Variants of an antibody Fv against a bacterial CENP-V/GFA domain-containing protein

The target is a bacterial CENP-V/GFA domain-containing protein.

Target sequence: MVEILKSTCHCGAVELALTVPDGLKNPRRCNCSICSRKGAVVASVKLENLEVVKGREFLTEYSFNTHTAKHYFCKVCGIYTHHRRRSDPSEYGVNIACIDGVLIEDYLDVECSDGRNAHPSDI

Starting Fv, numbered sequentially along each chain: VH: QITLKESGPTLVKPTQTLTLTCTFSGFSLEKEFGRMSWIRQPPGKALEWLASINRYNWKLNNPSLKSRLTVTKDTSKNQVVLTMTNMDPVDTATYYCARAKLMEEGEWTLDVWGQGTLVTVSS VL: DIQMTQSPSSLSTSVGDRVTITCRASQGIKNYLAWYQQKPGKAPKLLIYAADKLESGVASRFSGSGSGTDFTFTISSLQPEDVATYFCQQVFSYPYTFGQGTKLEIK

Here is the predicted structure of the unmutated complex.
């Protein structure tokens, strides 16, 4: 049975539908410069499995350096919702804290990817 | 080569339920990127998107018709089925099925269409 | 809902002429726009996606441009087989809406 999760920013202006055939895969943090500042636990979702159901007009895109990764924030409340991954462009990273029913305390002990050394141009 | 074929009744009485079947070949909804969509075109009017379904059974319905539409799939038969309740003469249209393909910016476009089937709603 | 306004509604011109069709969105849609061709009695065919990218197998005389709200579809040199109705569609925001179409004929 394939689960479909609802993700929202804080103000509700942006809503995503996330199809997770294997559940939330690989919840992790990353220590690269932007991920350190976002402070989010991120899971991977294939591009086909993320739909912006509501509020695409409220998404602000941020990119830097090579402009390969694209990071999305709600322009009303500032919440990071998802990003287009640099290391695997076939996937989004999604902020699991935006997902209905996710308890952040269940994800305190996740792996930290070494983005600092893998992407030195992103310091 | 991908082909899509719509089938079902060509004449429906007001208040009846319309059931249309889209049979497709040349791709697998379970194994490939894709989303199946239903679109209609009333005589002399613009195309109107009705509903979509993906390989994981996630569904989108046009909100103006949401309570009237059901979209289902049978992947073993390579079929997608549209059910539309309480038909009215204004629902007279050519009904198309189409495949939506994920494009490089994360958008979905209708890359393959069926030839359509005219459905007339009349007493 | 995002309204897509297409102009002209019909167009008659000569073989070899440059054809221009416009599509305007009621709000910004970035480059989330597709163009379709529907020949009489045939299924619609995707020509252009992402406003300016040519679908595989589509002739190079077809092109698209624009972003935001104003988009243009061009046929550089009209051919007899291009007699069709052309539609734009926004794929930016649910529900995905279409322009009313432009019927293209040859004089």
């Amino acid at each position: 049975m394939v689960e479909i999760l609802k993700s929202t920013c804080h103000c509700g202006a942006v809503e995503l539908a996330l199809t997770v055939p294997d559940g939330l895969k690989n919840p992790r943090r990353c220590n690269c410069s932007i991920c350190s500042r976002k402070g989010a636990v991120v899971a991977s979702v294939k591009l086909e499995n993320l739909e912006v159901v509501k509020g695409r007009e409220f998404l602000t895109e941020y990119s830097f350096n090579t402009h390969t990764a694209k990071h999305y924030f709600c322009k009303v409340c500032g919440i990071y919702t998802h990003h287009r991954r640099r290391s695997d462009p076939s996937e989004y990273g999604v902020n699991i804290a935006c997902i209905d029913g996710v308890l952040i305390e269940d994800y305190l002990d996740v792996e930290c990817s070494d983005g600092r050394n893998a992407h030195p141009s992103d310091i | 080569q991908i082909t899509l074929k719509e089938s079902g009744p060509t004449l429906v009485k007001p208040t009846q339920t319309l059931t249309l079947t889209c049979t497709f070949s040349g791709f697998s909804l379970e194994k490939e990127f894709g989303r199946m969509s239903w679109i209609r075109q009333p005589p002399g009017k613009a195309l109107e998107w009705l509903a979509s379904i993906n390989r994981y059974n996630w569904k989108l319905n046009n909100p103006s018709l949401k309570s009237r539409l059901t979209v289902t799939k049978d992947t073993s038969k390579n079929q997608v089925v549209l059910t539309m309740t309480n038909m009215d003469p204004v629902d007279t249209a050519t009904y198309y099925c189409a495949r939506a393909k994920l494009m490089e910016e994360g958008e979905w476009t209708l890359d393959v269409w069926g030839q359509g089937t005219l459905v007339t709603v009349s007493s | 809902d995002i309204q897509m306004t297409q102009s002209p509604s019909s167009l008659s011109t000569s073989v070899g002429d440059r054809v221009t069709i416009t599509c305007r969105a009621s709000q910004g849609i970035k480059n989330y726009l597709a163009w379709y061709q529907q020949k009489p009695g045939k299924a619609p065919k995707l020509l252009i996606y992402a406003a300016d990218k040519l679908e595989s197998g589509v002739a190079s005389r077809f092109s698209g441009s624009g972003s935001g709200t104003d988009f243009t579809f061009t046929i550089s040199s009209l051919q007899p087989e291009d007699v069709a109705t052309y539609f734009c569609q926004q794929v930016f925001s649910y529900p995905y809406t279409f322009g009313q179409g432009t019927k293209l004929e040859i004089k």

All structures and binding outcomes here are computed predictions, not measurements.

Round 1 examines VH Arg55His, and the result is a predicted loss of binding relative to the starting design, the first baseline. In CDR-H2, Arg55 forms a salt bridge with target Glu48. The variant cannot be placed reliably, but a shorter, mostly neutral histidine probably cannot keep that pairing.

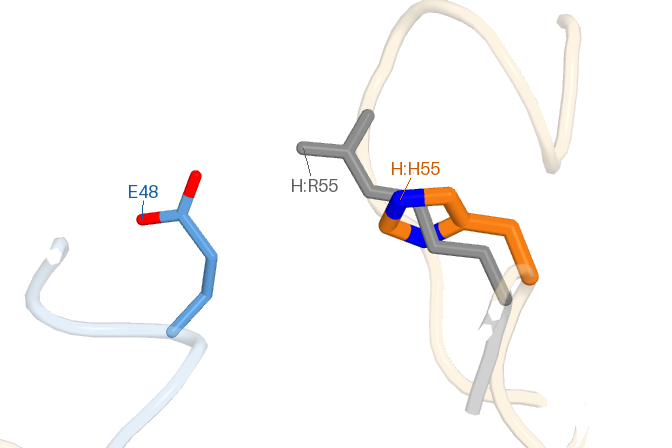
VH Arg55His beside target Glu48, with the old side chain gray, the new one orange and the target blue. Only one of the repeated predictions is pictured each time, with dashes for its possible hydrogen bonds; some don't hold up in repeat predictions, and the text doesn't count them.

For VH Trp58Met, in round 2, the predicted strength of binding stays about level, and the baseline is unchanged. This CDR-H2 tryptophan lies against target Ile4, Ala17, Glu51 and Val53. Methionine retains Ile4 and Glu51, suggesting that the remaining contacts add little.

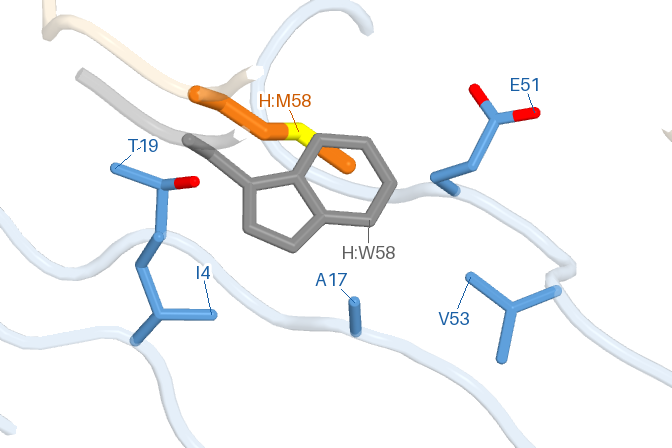
VH Trp58Met with target Ile4, Ala17, Thr19, Glu51 and Val53.

In round 3, VH Tyr56Phe is predicted to weaken binding. Tyr56, also in CDR-H2, rests on target Val2, Thr19, Pro21 and Asn49. The variant's pose is uncertain, but phenylalanine lacks only the hydroxyl, which therefore seems useful on this partly polar patch.

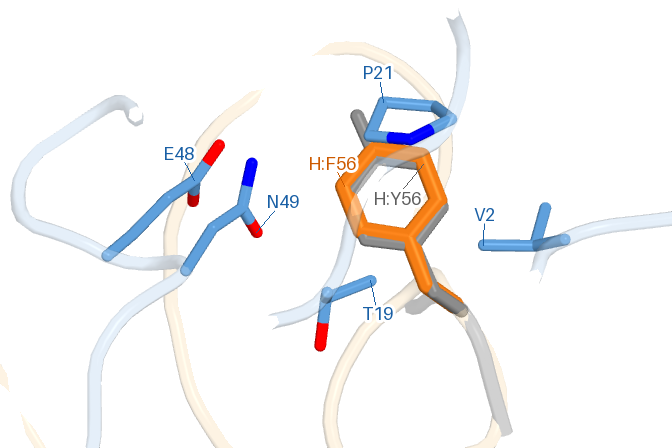
VH Tyr56Phe with target Val2, Thr19, Pro21, Glu48 and Asn49.

In the round 4 variant, VH Arg35Asn with VL Phe92Gln, modelled binding is far weaker than in the baseline. Arg35 of CDR-H1 makes a salt bridge with target Glu51. Phe92 of CDR-L3 lies against target Arg56 and Glu57, with a backbone hydrogen bond to the former. No dependable pose emerges, and the cost could come from losing the charge, the ring or both.

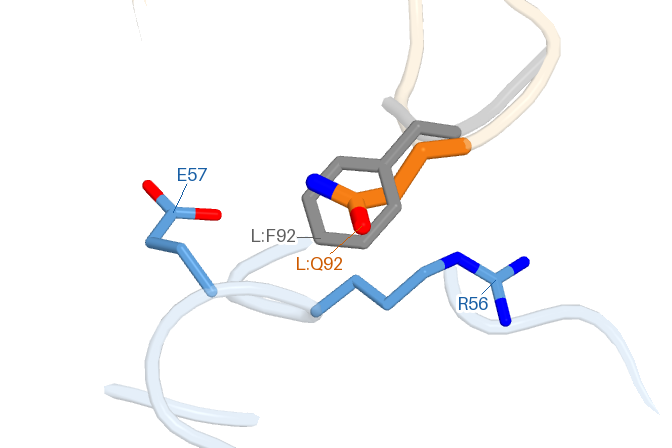
VL Phe92Gln laid onto the earlier design's pose, with target Arg56 and Glu57.

With VH Glu105Trp and VL Gln27His, in round 5, the Fv is expected to hold the target less firmly. Glu105 of CDR-H3 forms a salt bridge with target Lys70, whereas Gln27 of CDR-L1 only grazes target Glu57. Removing the acid is the likelier cause, although neither edit is tested alone and the new contacts are unresolved.

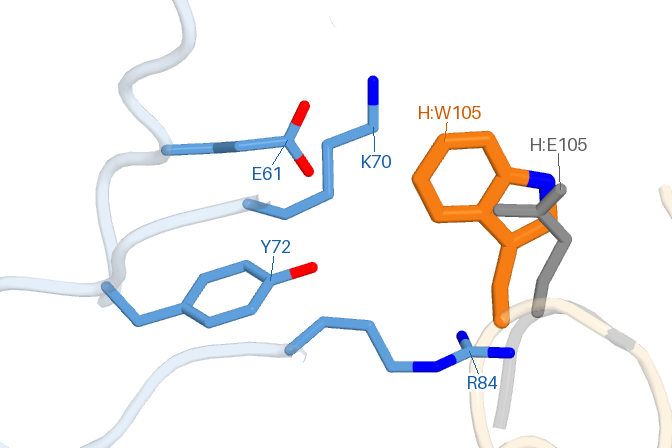
VH Glu105Trp with target Glu61, Lys70, Tyr72 and Arg84.

VH Phe33Ala, applied in round 6, yields a tighter predicted binder and becomes the baseline. This CDR-H1 position touches target Glu48 both before and after, so the contacts do not explain the gain. A methyl group may simply fit beside the carboxylate more easily than a bulky ring.

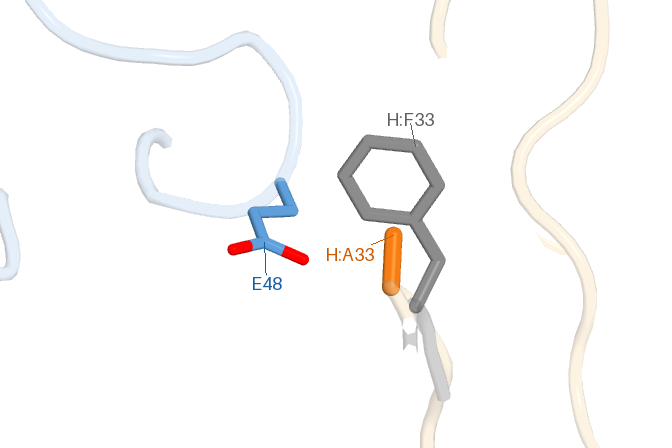
VH Phe33Ala with target Glu48.

Round 7 examines VH Arg55Trp, and the result is a large predicted loss relative to the baseline. Tryptophan cannot reproduce the arginine's salt bridge with target Glu48, and the variant has no clear placement. As with histidine, loss of the long, positive side chain is a plausible cause, perhaps compounded here by bulk.

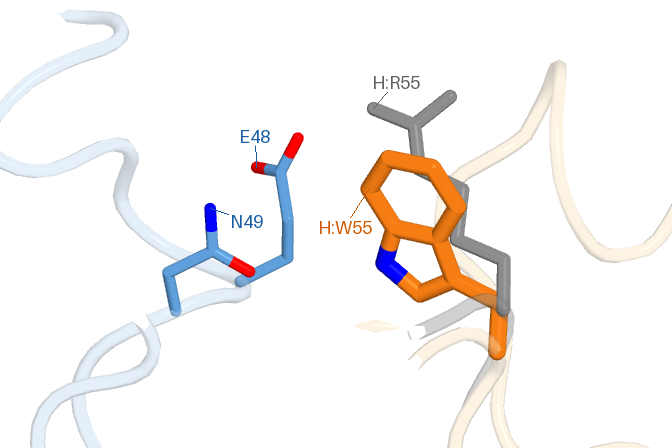
VH Arg55Trp with target Glu48 and Asn49.

For VH Tyr56Arg, in round 8, the computed strength of binding shrinks sharply. A flexible, charged side chain replaces the ring that covers target Val2, Thr19, Pro21 and Asn49. Its own contacts are uncertain, but it is probably a poor match for these uncharged residues.

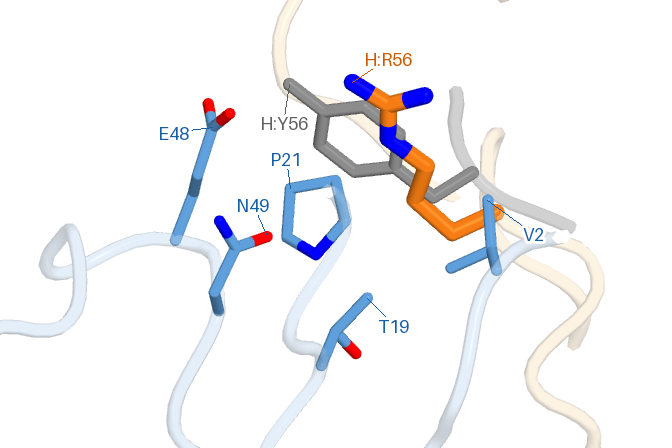
VH Tyr56Arg with target Val2, Thr19, Pro21, Glu48 and Asn49.

In round 9, VH Glu107Arg is predicted to strengthen binding and is carried forward. Neither residue at this CDR-H3 position touches the target consistently. Nearby, however, VH Glu105 gains hydrogen bonds to target Tyr72 and Tyr92 and a salt bridge with target Arg84. Meanwhile, VH Glu104 loses its backbone hydrogen bond to that arginine, and VH Tyr56 loses contact with target Asn49. Reversing a charge in this acidic loop may let it settle with Glu105 better placed.

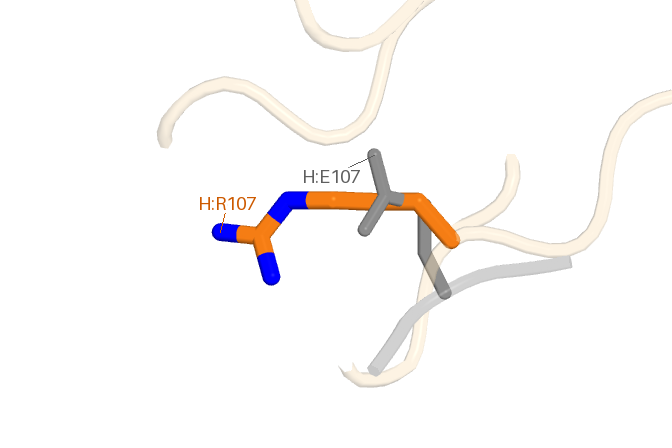
VH Glu107Arg, with no target residue close enough to draw.

In the round 10 variant, VH Ala33Trp with VH Tyr56Gln, predicted binding is far weaker than in the baseline. The first edit returns bulk beside target Glu48, and the second removes the ring from target Val2, Thr19 and Pro21. Earlier rounds make both suspect, but their effects cannot be separated, and the new pose is unreliable.

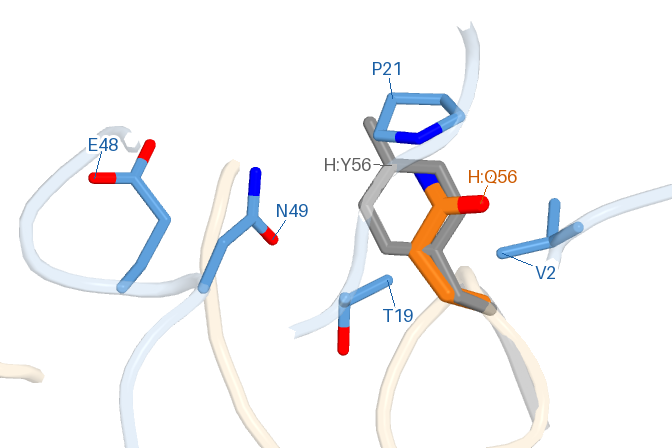
VH Tyr56Gln with target Val2, Thr19, Pro21, Glu48 and Asn49.

With VH Gly34Leu and VH Leu60Val, in round 11, the Fv is expected to hold the target more firmly, and both edits enter the baseline. These positions, in CDR-H1 and CDR-H2 respectively, make no lasting target contact before or after, and VH Trp58 loses contact with target Ala17. The contacts leave the gain unexplained, although either edit might improve the support of the loops.

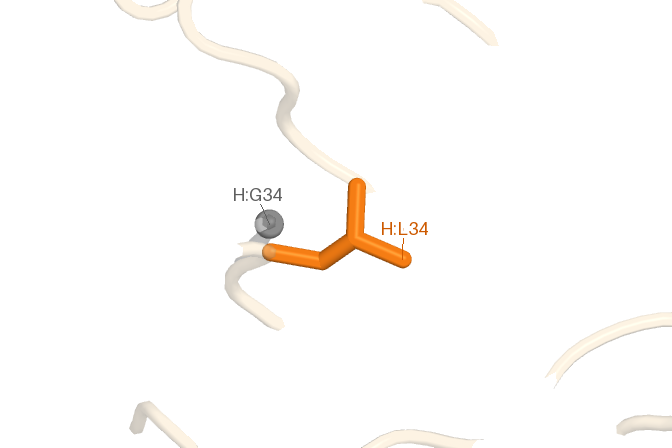
VH Gly34Leu, with no target residue near enough to show.

VL Tyr32Arg, applied in round 12, yields a looser predicted binder. The CDR-L1 tyrosine lies against target Arg56. Arginine keeps that contact but brings like charges together, so repulsion is the probable cause.

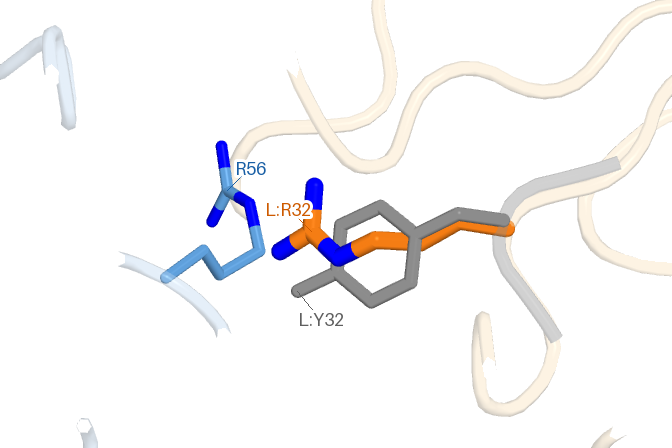
VL Tyr32Arg with target Arg56.

Round 13 examines VL Phe92Gln alone, and the result is a predicted loss relative to the baseline. Glutamine preserves the backbone hydrogen bond and packing with target Arg56 but loses target Glu57, suggesting that the ring's broader coverage matters. The larger loss in round 4 hints that VH Arg35Asn carries its own cost, although the baselines differ.

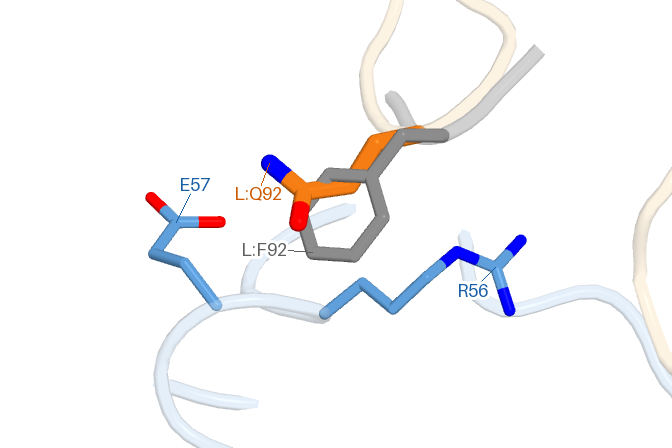
VL Phe92Gln with target Arg56 and Glu57.

For VH Trp58Leu, in round 14, the modelled strength of binding shrinks. Both residues touch target Ile4 and Glu51, so the contacts offer no explanation. Branched leucine may fit less well than flat tryptophan or flexible methionine, though methionine's result comes from an earlier baseline.

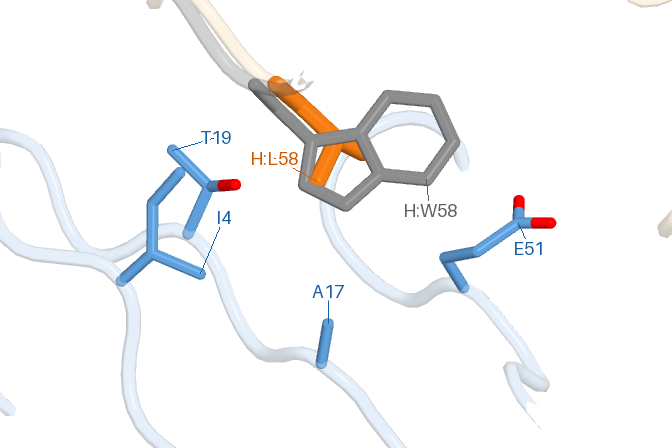
VH Trp58Leu with target Ile4, Ala17, Thr19 and Glu51.

The best design overall is the round 11 variant, which carries Phe33Ala, Gly34Leu, Leu60Val and Glu107Arg in VH and leaves VL unchanged. Its predicted binding is far better than that of the starting design, and its interface is modelled with moderate confidence.

Final Fv: VH: QITLKESGPTLVKPTQTLTLTCTFSGFSLEKEALRMSWIRQPPGKALEWLASINRYNWKVNNPSLKSRLTVTKDTSKNQVVLTMTNMDPVDTATYYCARAKLMEEGRWTLDVWGQGTLVTVSS VL: DIQMTQSPSSLSTSVGDRVTITCRASQGIKNYLAWYQQKPGKAPKLLIYAADKLESGVASRFSGSGSGTDFTFTISSLQPEDVATYFCQQVFSYPYTFGQGTKLEIK

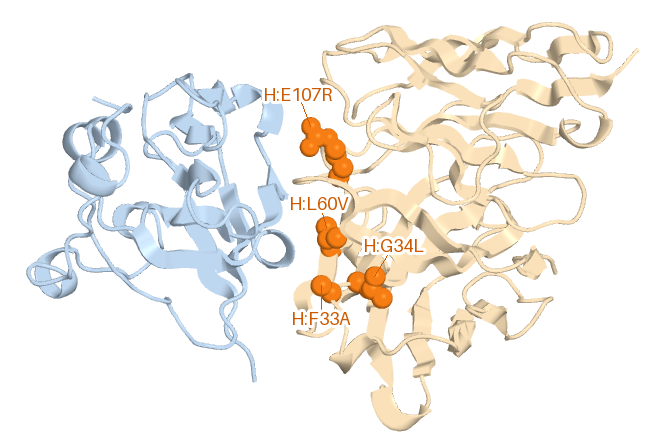
The final complex, with the target pale blue, the binder pale orange and the side chains that differ from the start as orange spheres.

Against this target, the predictions favor complementary charges combined with aromatic packing. An acid at VH 105 engages target Arg84, Tyr72 and Tyr92, while VH Arg35 pairs with target Glu51, which also hydrogen-bonds to VL Tyr94 in the final model. Arginine is preferred at VH 55, although its salt bridge with target Glu48 is not among the final contacts. The favored rings are tyrosine at VH 56, over target Val2, Thr19, Pro21 and Asn49, and VL Tyr32 and Phe92 around target Arg56. VH 58 accepts tryptophan or methionine against target Ile4 and Glu51. VH Leu102 and Trp108 cover target Leu47 and Glu48 respectively, but alternatives are untested.

The predictions also favor a small residue at VH 33 and, away from direct contact, VH Arg107 and the combination of VH Leu34 and Val60. They disfavor bulk at VH 33, histidine or tryptophan at VH 55, leucine at VH 58, a positive charge at VL 32, loss of the ring at VL 92, and even a conservative replacement of VH Tyr56.